A surface that mixes carboxylates with aromatic rings and proline-rich loops poses an awkward chemical problem. A binder has to cover the greasy parts while finding partners for the polar groups it takes out of water. Here that surface belongs to a DUF6881 domain-containing protein from Bradyrhizobium, and the binder is a 78-residue minibinder. All structures and binding outcomes come from computation, not measurement.

Target sequence: MTELPPSPSLGPPHSYFHAVWHAAREDEPVEWYDELDVEGYSIRCVRKYRDGRLEAHSYQSENWRDVMPEGPFPPTEDIDRNPEFSARDISKTEFEIPWSQANRSSTEPQSSGG

Starting binder: RPRRYPRLRRALKQAKREGAELEFDPDANAYTFEAPSVRIRFYVLPSSPDGEARLVAYNPFLPGTVLLSDVRRWLAED

This is the structural model for those sequences.
């Protein structure tokens, strides 16, 4: 009966990061790619799992309430200082690579030869 | 924008009902809150002015930051 709330309004893209989570377990994403607004909230993200599978998420995803980060990310250098992470700032172009890969995998089968 | 954390708060409530307690892991510089159905880690952030801000990582959701004081407050709620 009650309708779900609409997607939140986000600022424009401001920065991008890539992180490796060294403590990730089998069912947890081992690598994170995020597109952030100026406050550090994720606009789009890609999660990479131990078997190499990629999942792309945004507020356009039907399940965004289950998969989009609920809080802002800290500066990338703070993440990188923790021994269980390796993190770096990346360019939009570097983010678009895994983003495009994840979206091609969800719509078309693709051989991993390249 | 309000920071509501509905998924984290549900996960905390479930883990508490299963007997989880906050435990500090000095090797990871992180607090863990672990139960059979859910595992949550709160990594200490070095540049937090009050030393309270934490990066949360838990299955299957990946977080953002949260204040440990907010987590403790939520765990005190029924």
């Amino acid at each position: 009966m009650t309708e779900l709330p609409p997607s939140p309004s986000l600022g424009p893209p401001h920065s991008y990061f890539h992180a490796v989570w060294h403590a990730a377990r089998e069912d947890e994403p081992v690598e994170w790619y995020d597109e952030l607004d100026v406050e550090g909230y994720s606009i789009r993200c890609v999660r990479k799992y131990r078997d190499g599978r990629l999942e792309a998420h945004s507020y356009q995803s039907e399940n965004w309430r289950d998969v989009m980060p609920e809080g802002p990310f800290p500066p990338t250098e703070d993440i990188d200082r923790n021994p269980e992470f390796s993190a770096r700032d990346i360019s939009k172009t570097e983010f678009e690579i895994p983003w495009s890969q994840a979206n091609r995998s969800s719509t078309e089968p693709q051989s991993s030869g390249g | 924008r309000p920071r509501r954390y509905p998924r984290l708060r549900r996960a905390l409530k479930q883990a508490k009902r299963e007997g989880a307690e906050l435990e500090f892991d000095p090797d990871a510089n992180a607090y863990t809150f672990e139960a059979p159905s859910v595992r949550i880690r709160f990594y200490v952030l070095p540049s937090s002015p009050d030393g309270e801000a934490r990066l949360v990582a838990y299955n299957p959701f990946l977080p953002g930051t949260v204040l440990l004081s907010d987590v403790r407050r939520w765990l005190a709620e029924d």

Every swap is made in the binder, and target residues are marked as such. Each variant is built on the running best, initially the starting binder, and compared with it.

## Variant 1: D27N, R41Q, G64A

R41 forms a salt bridge with target E84, while D27 grazes target P83 and G64 grazes target G71 and P72. How do these swaps change binding?

Result: They erode predicted binding sharply. Q41 hardly reaches E84, N27 makes no contact, and binder Y43 loses its hydrogen bond to target W21. Thinner contact around E84 may contribute, though enlarging G64 could too.

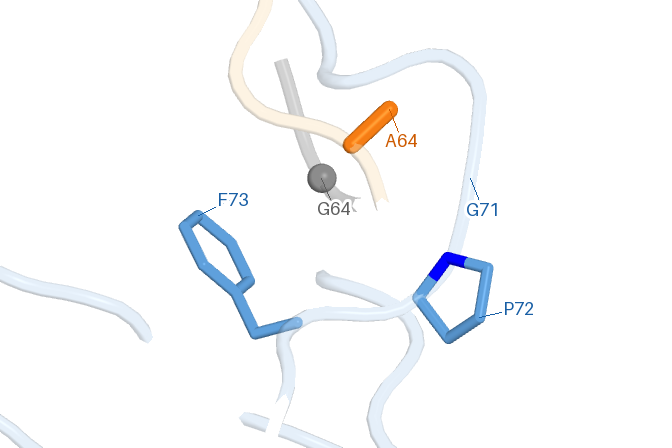
G64A beside target G71, P72 and F73, with the old residue gray, the new one orange and the target blue. Dashes in these pictures mark polar contacts in a single prediction; the text goes by what most predictions agree on, which may be fewer bonds.

## Variant 2: A28L, E34T

Loop residue A28 touches target E84 and hydrogen-bonds through its backbone to target N82. Strand residue E34 pairs with target R25. Does binding go up, down or stay flat?

Result: Down, by prediction. L28 only skims E84, and both the hydrogen bond and the salt bridge disappear. Either loss could explain the decline.

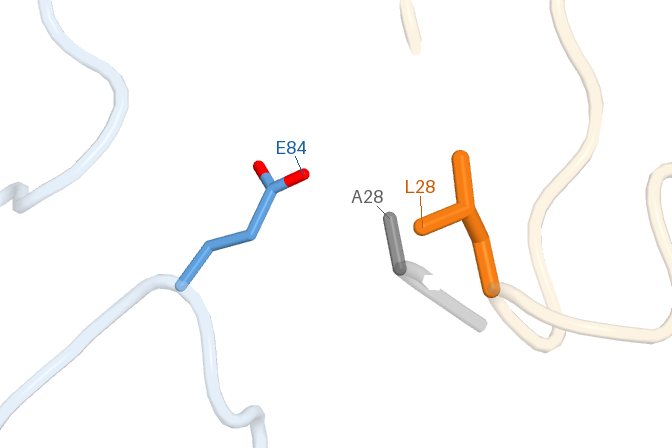
A28L beside target E84.

## Variant 3: A57R, L62M

A57 has no lasting contact, while L62 rests against target W32 and R47. Is the binder improved?

Result: It appears not; predicted binding worsens. R57 finds no partner, and M62 moves to target M68, P69 and E70. Leaving the tryptophan may sacrifice useful hydrophobic contact.

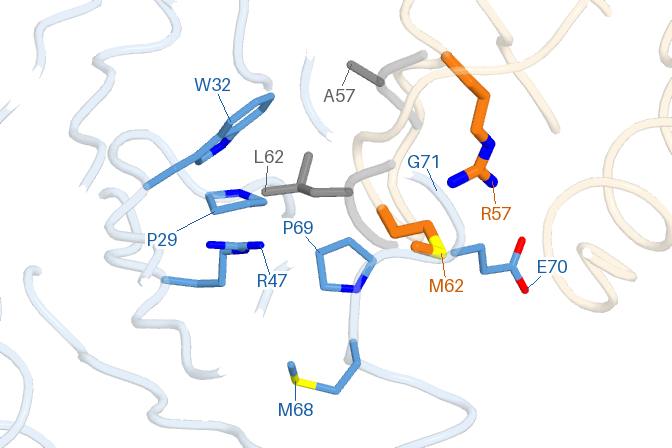
L62M and A57R with target W32, R47 and M68 to G71.

## Variant 4: F33I, P60D, P63D

F33 and P60 make no regular contact, and P63 brushes the target loop around E70. What outcome is expected?

Result: Binding is likely improved, and all three swaps enter the running best. D63 hydrogen-bonds to the backbone of target E70 and G71, D60 meets target E28, and binder L62 reaches target F85. I33 stays out of contact. Replacing proline frees a backbone NH, and the new bonds may outweigh placing acids near acids.

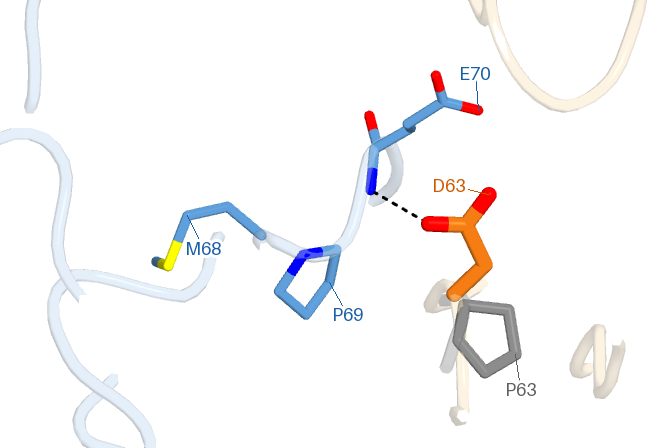
P63D with target M68, P69 and E70.

## Variant 5: F61V, G64E

F61 lies against target W32, and G64 skims the target's P69 to F73 stretch. Is this change favourable?

Result: No, it is predicted to be unfavourable. V61 leaves W32, E64 gains nothing, and binder Y5 and L8 lose their hold on target E70. Removing the ring or disturbing the glycine's strand could be responsible.

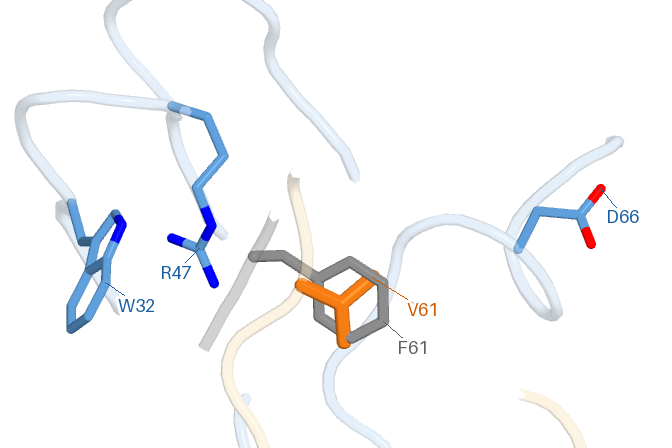
F61V with target W32, R47 and D66.

## Variant 6: R3I, R39K, R41I

R3 grazes target Y41, R39 lies along target R25, and R41 touches target W21 while pairing with target E84. Gain, loss or no real change?

Result: A large predicted loss. None of the replacements keeps a contact. Arginine's reach and flat guanidinium group may matter, since even lysine, with the same charge, fails to engage.

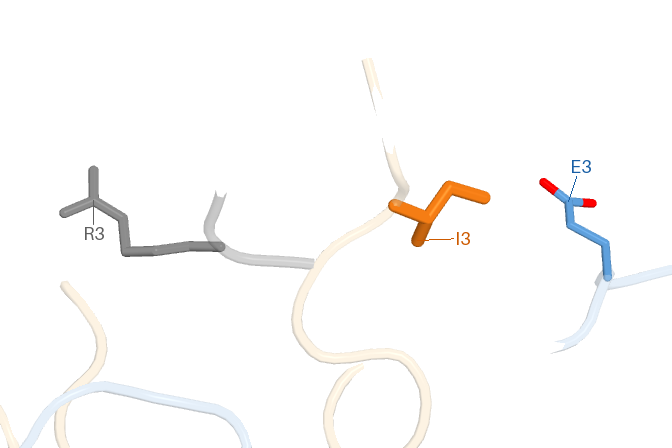
R3I near target E3, with the old binder laid onto the new pose.

## Variant 7: A20G, N59G

A20 and N59 sit in loops, neither in sustained contact with the target. What do these swaps do to binding?

Result: They boost predicted binding, and both join the running best. The glycines themselves contribute almost no contact, but binder D60 leaves target D27 and E28 and gains a backbone hydrogen bond to target R47. A more flexible loop plausibly lets the aspartate escape repulsion.

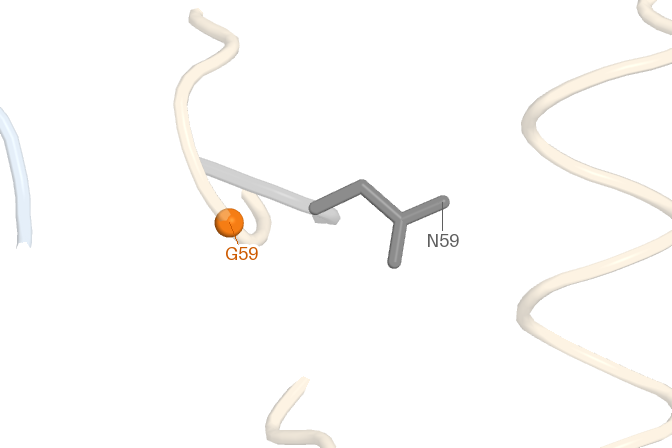
N59G, with no target residue close enough to draw.

## Variant 8: L8Q, G64F

The backbone of helix residue L8 hydrogen-bonds to target E70, and G64 lightly touches the adjoining target loop. Up, down or flat?

Result: Far down, in the model. Q8 adds a bond to E70 and F64 covers E70 and target G71, but binder Y5, A28 and R39 lose contacts. A bulky ring replacing glycine may unsettle the fit.

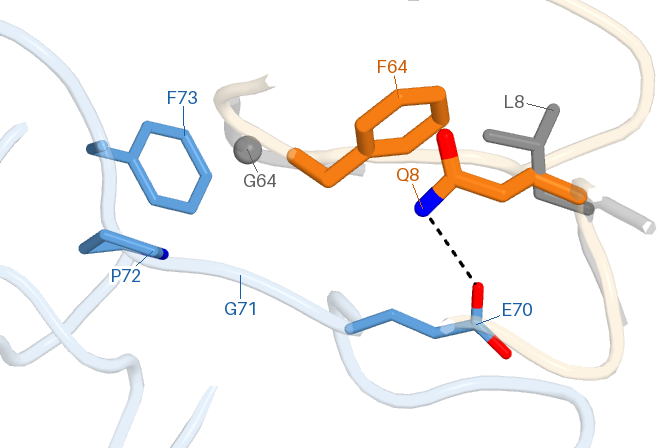
G64F and L8Q with target E70 to F73.

## Variant 9: S47K, D60A

S47 hydrogen-bonds to target D78. D60 nestles against target P29, R47 and Y49, bonding to the last two and to target W32. Does the binder improve?

Result: It appears not; predicted binding worsens greatly. Both positions lose contact, and binder F61 leaves target R47 and V67. Short polar side chains seem to fit where lysine and alanine do not.

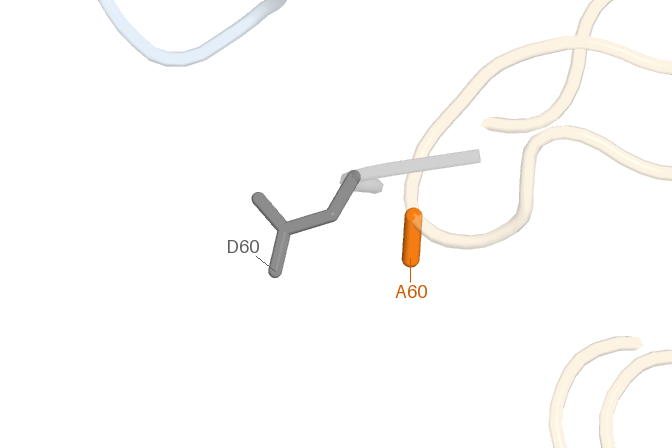
D60A, with the old binder laid onto the new pose and no target residue close enough to draw.

## Variant 10: N29R, R41F

N29 grazes target N82, and R41 makes its salt bridge with target E84. How should this variant compare?

Result: Binding is likely comparable, and the running best stays. R29 meets target P83, and F41 leans on target W21. These contacts may offset the lost bridge, whereas glutamine and isoleucine at 41 offered little in exchange.

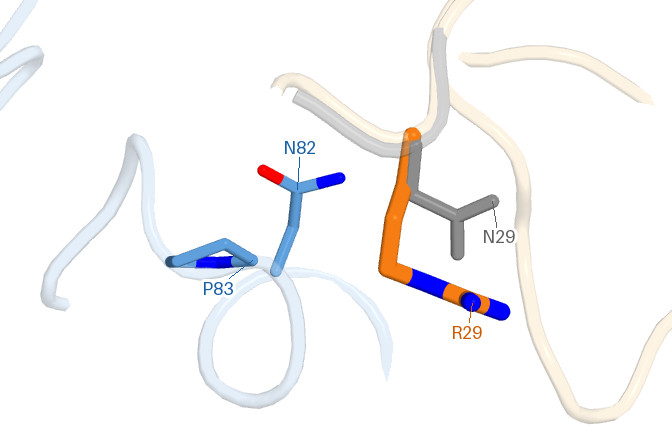
N29R with target N82 and P83.

## Variant 11: A57L, D63E

A57 now touches target W21, and D63 hydrogen-bonds to the backbone of target E70 and G71. Are the longer side chains favourable?

Result: No, strongly unfavourable by prediction. L57 shifts to target W32 and F85. E63 gains a salt bridge with target R47 but loses the backbone bonds, and binder D60 loses its bond to R47. Extra length at either position may spoil the alignment.

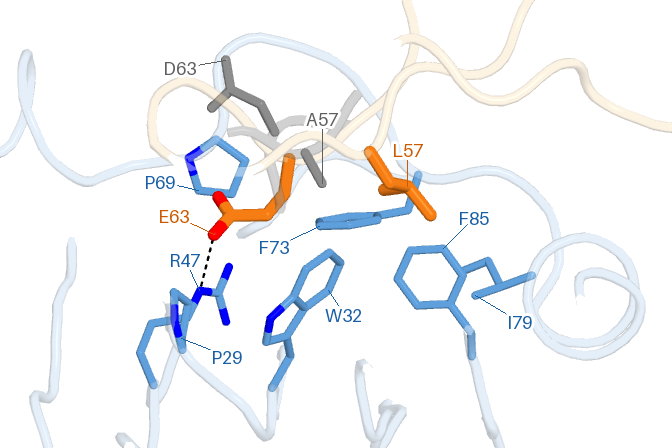
D63E and A57L with target W32, R47, P69 and F85.

## Variant 12: L8A, A57M

L8 holds target E70 through its backbone, and A57 sits against target W21. Would these swaps bring a gain, a loss or no real change?

Result: A large computed loss. A8 keeps the bond, but M57 loses contact and binder L55 leaves target F73 and I79. Every larger residue at 57 has accompanied a decline, suggesting limited room, though none was tried alone.

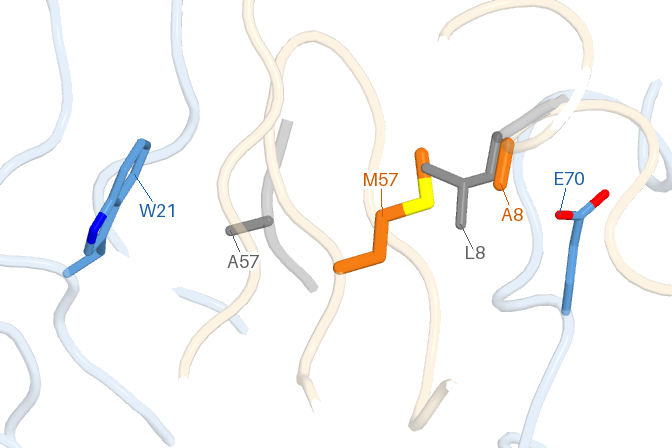
L8A and A57M with target W21 and E70.

## Variant 13: Y5H, D60S

Y5 covers target E70 and G71, while D60 engages target P29, W32, R47 and Y49. How does binding respond?

Result: Predicted binding erodes badly. H5 retains only E70, and S60 merely brushes target E28 and P29. Serine may be too short to sustain the aspartate's network.

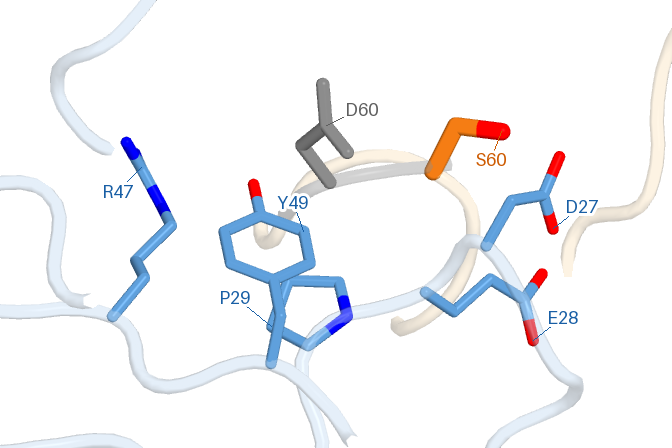
D60S with target D27, E28, P29, R47 and Y49.

## Variant 14: Y5W, A28L, D63M

Y5 and D63 both engage target E70 and G71, and A28 contacts target N82 and E84. Is binding up, down or flat?

Result: Steeply down, by prediction. W5 keeps its neighbours, but L28 again loses the N82 bond, and M63 turns toward target W32 and F73. Hydrophobic contact probably cannot replace the lost hydrogen bonds.

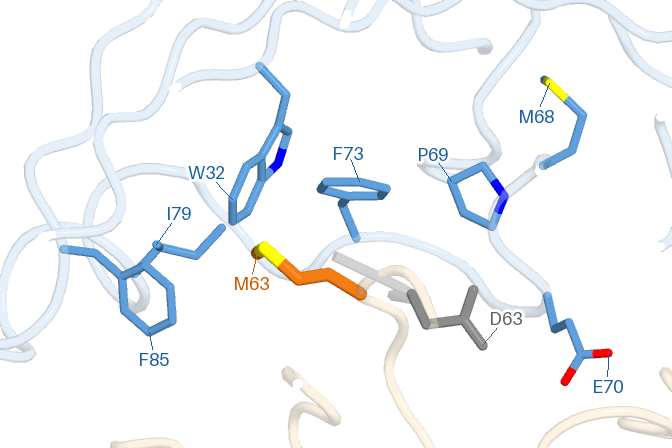
D63M with target W32, M68 to E70, F73 and F85.

## Variant 15: R4S, Y5H

R4 just reaches target E3, and Y5 lies over target E70 and G71. Is this an improvement?

Result: It appears not; predicted binding is about the same, and neither swap is kept. S4 makes no contact, and H5 touches E70. Histidine's tolerance here points to D60S as the likelier cause in variant 13.

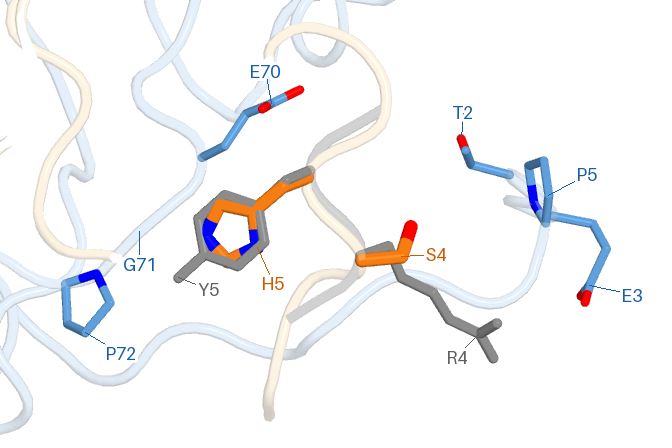
Y5H and R4S with target E3 and E70 to P72.

## Variant 16: D60N, F61Y

D60 bonds to target W32, R47 and Y49, and F61 rests on target R47 and V67. What is the expected outcome?

Result: Likely comparable binding, so the running best stands. N60 keeps target P29 and the R47 bond, and Y61 bonds to the backbone of target D66. Shape and polarity at 60 may matter more than charge.

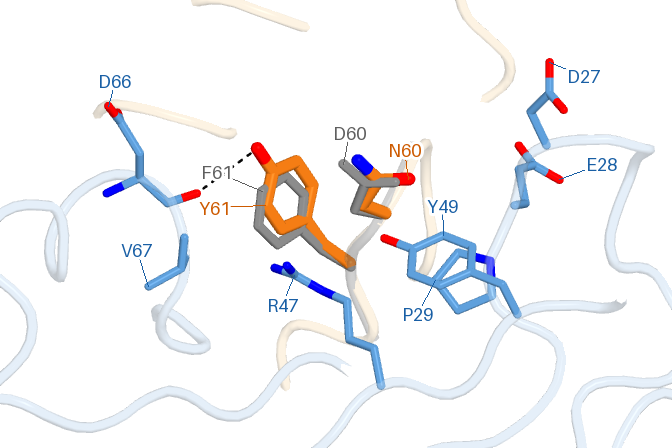
D60N and F61Y with target P29, R47, Y49, D66 and V67.

## Variant 17: R4M, Y5F

R4 has only a glancing contact with target E3, and Y5 spans target E70 and G71. Is this pair favourable?

Result: It is predicted to be neutral and is not kept. M4 makes no contact, while F5 preserves both, suggesting that the tyrosine hydroxyl is dispensable.

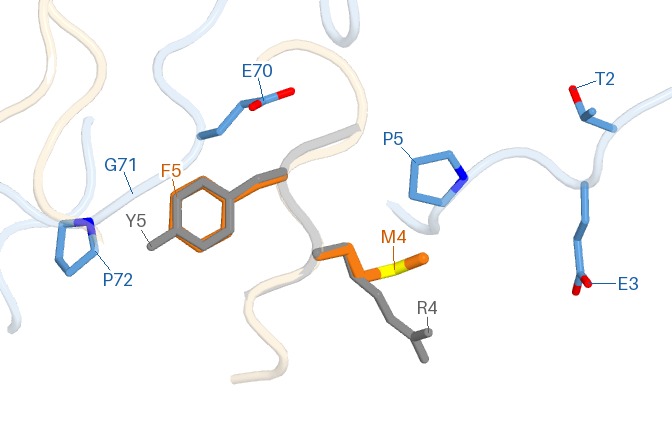
Y5F and R4M with target E3 and E70 to P72.

## Variant 18: Y5F, F61H

Y5 touches target E70 and G71, and F61 touches target R47 and V67. Do we gain, lose or see no real change?

Result: No real change is predicted, and the running best remains. F5 keeps its contacts, and H61 hydrogen-bonds to R47, although binder D63 loses one bond to E70. Position 61 seems to accept several rings.

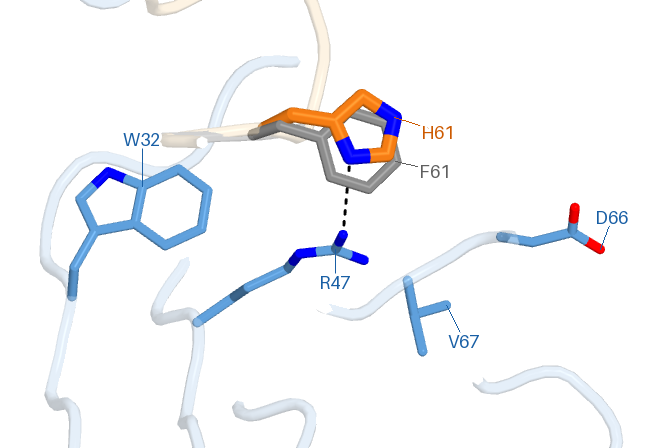
F61H with target W32, R47, D66 and V67.

## Variant 19: R1E, R7E

R1 lies against target Y41. Helix residue R7 hydrogen-bonds to the backbone of target R65, D66 and M68. How does reversing both charges affect binding?

Result: It erodes predicted binding severely, and the pose shifts. E1 loses contact, while E7 gives up those three bonds and sits near the negative D66. Lost donors and charge repulsion are plausible causes.

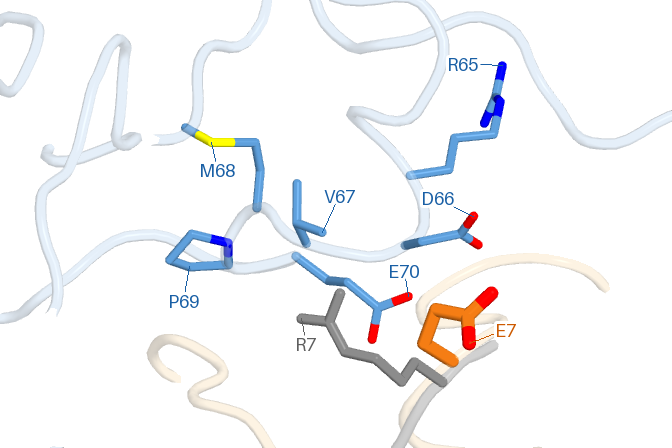
R7E with target R65 to E70.

## What this target wants

The overall best is variant 7, carrying A20G, F33I, N59G, P60D and P63D. It is predicted to bind far better than the start, with a confidently modelled interface.

Final binder: RPRRYPRLRRALKQAKREGGELEFDPDANAYTIEAPSVRIRFYVLPSSPDGEARLVAYGDFLDGTVLLSDVRRWLAED

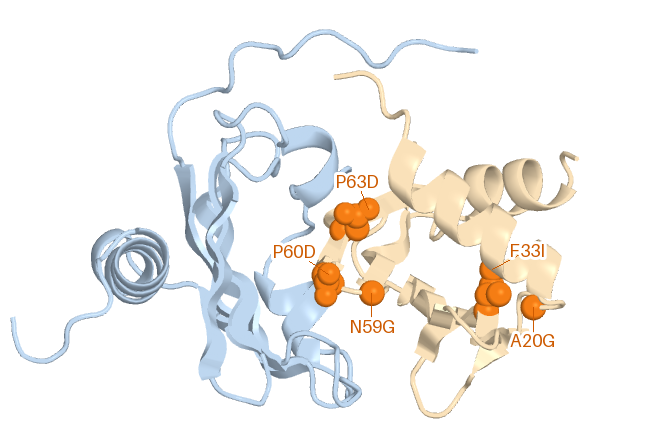
The final complex, with the target pale blue, the binder pale orange and changed side chains as orange spheres.

The predictions favor a binder that grips the target's R65 to P72 backbone with hydrogen bonds from R7, L8, D63 and T65. Position 60 suits aspartate or asparagine against target R47, with glycine before it in the best design. Leucines at 55 and 62 cover the aromatic patch around target F73 and F85, and positions 5 and 61 accept a range of rings.

Elsewhere, the predictions favor keeping E34 opposite target R25, R39 opposite target E28, S47 at target D78, and Y43 between target W21 and E84. Position 41 suits arginine, or possibly phenylalanine.

They disfavor enlarging A28, A57 or G64, shrinking D60, lengthening D63, replacing L8, and making positions 1 and 7 acidic. Because the swaps always came in groups, these single-position preferences remain inferences.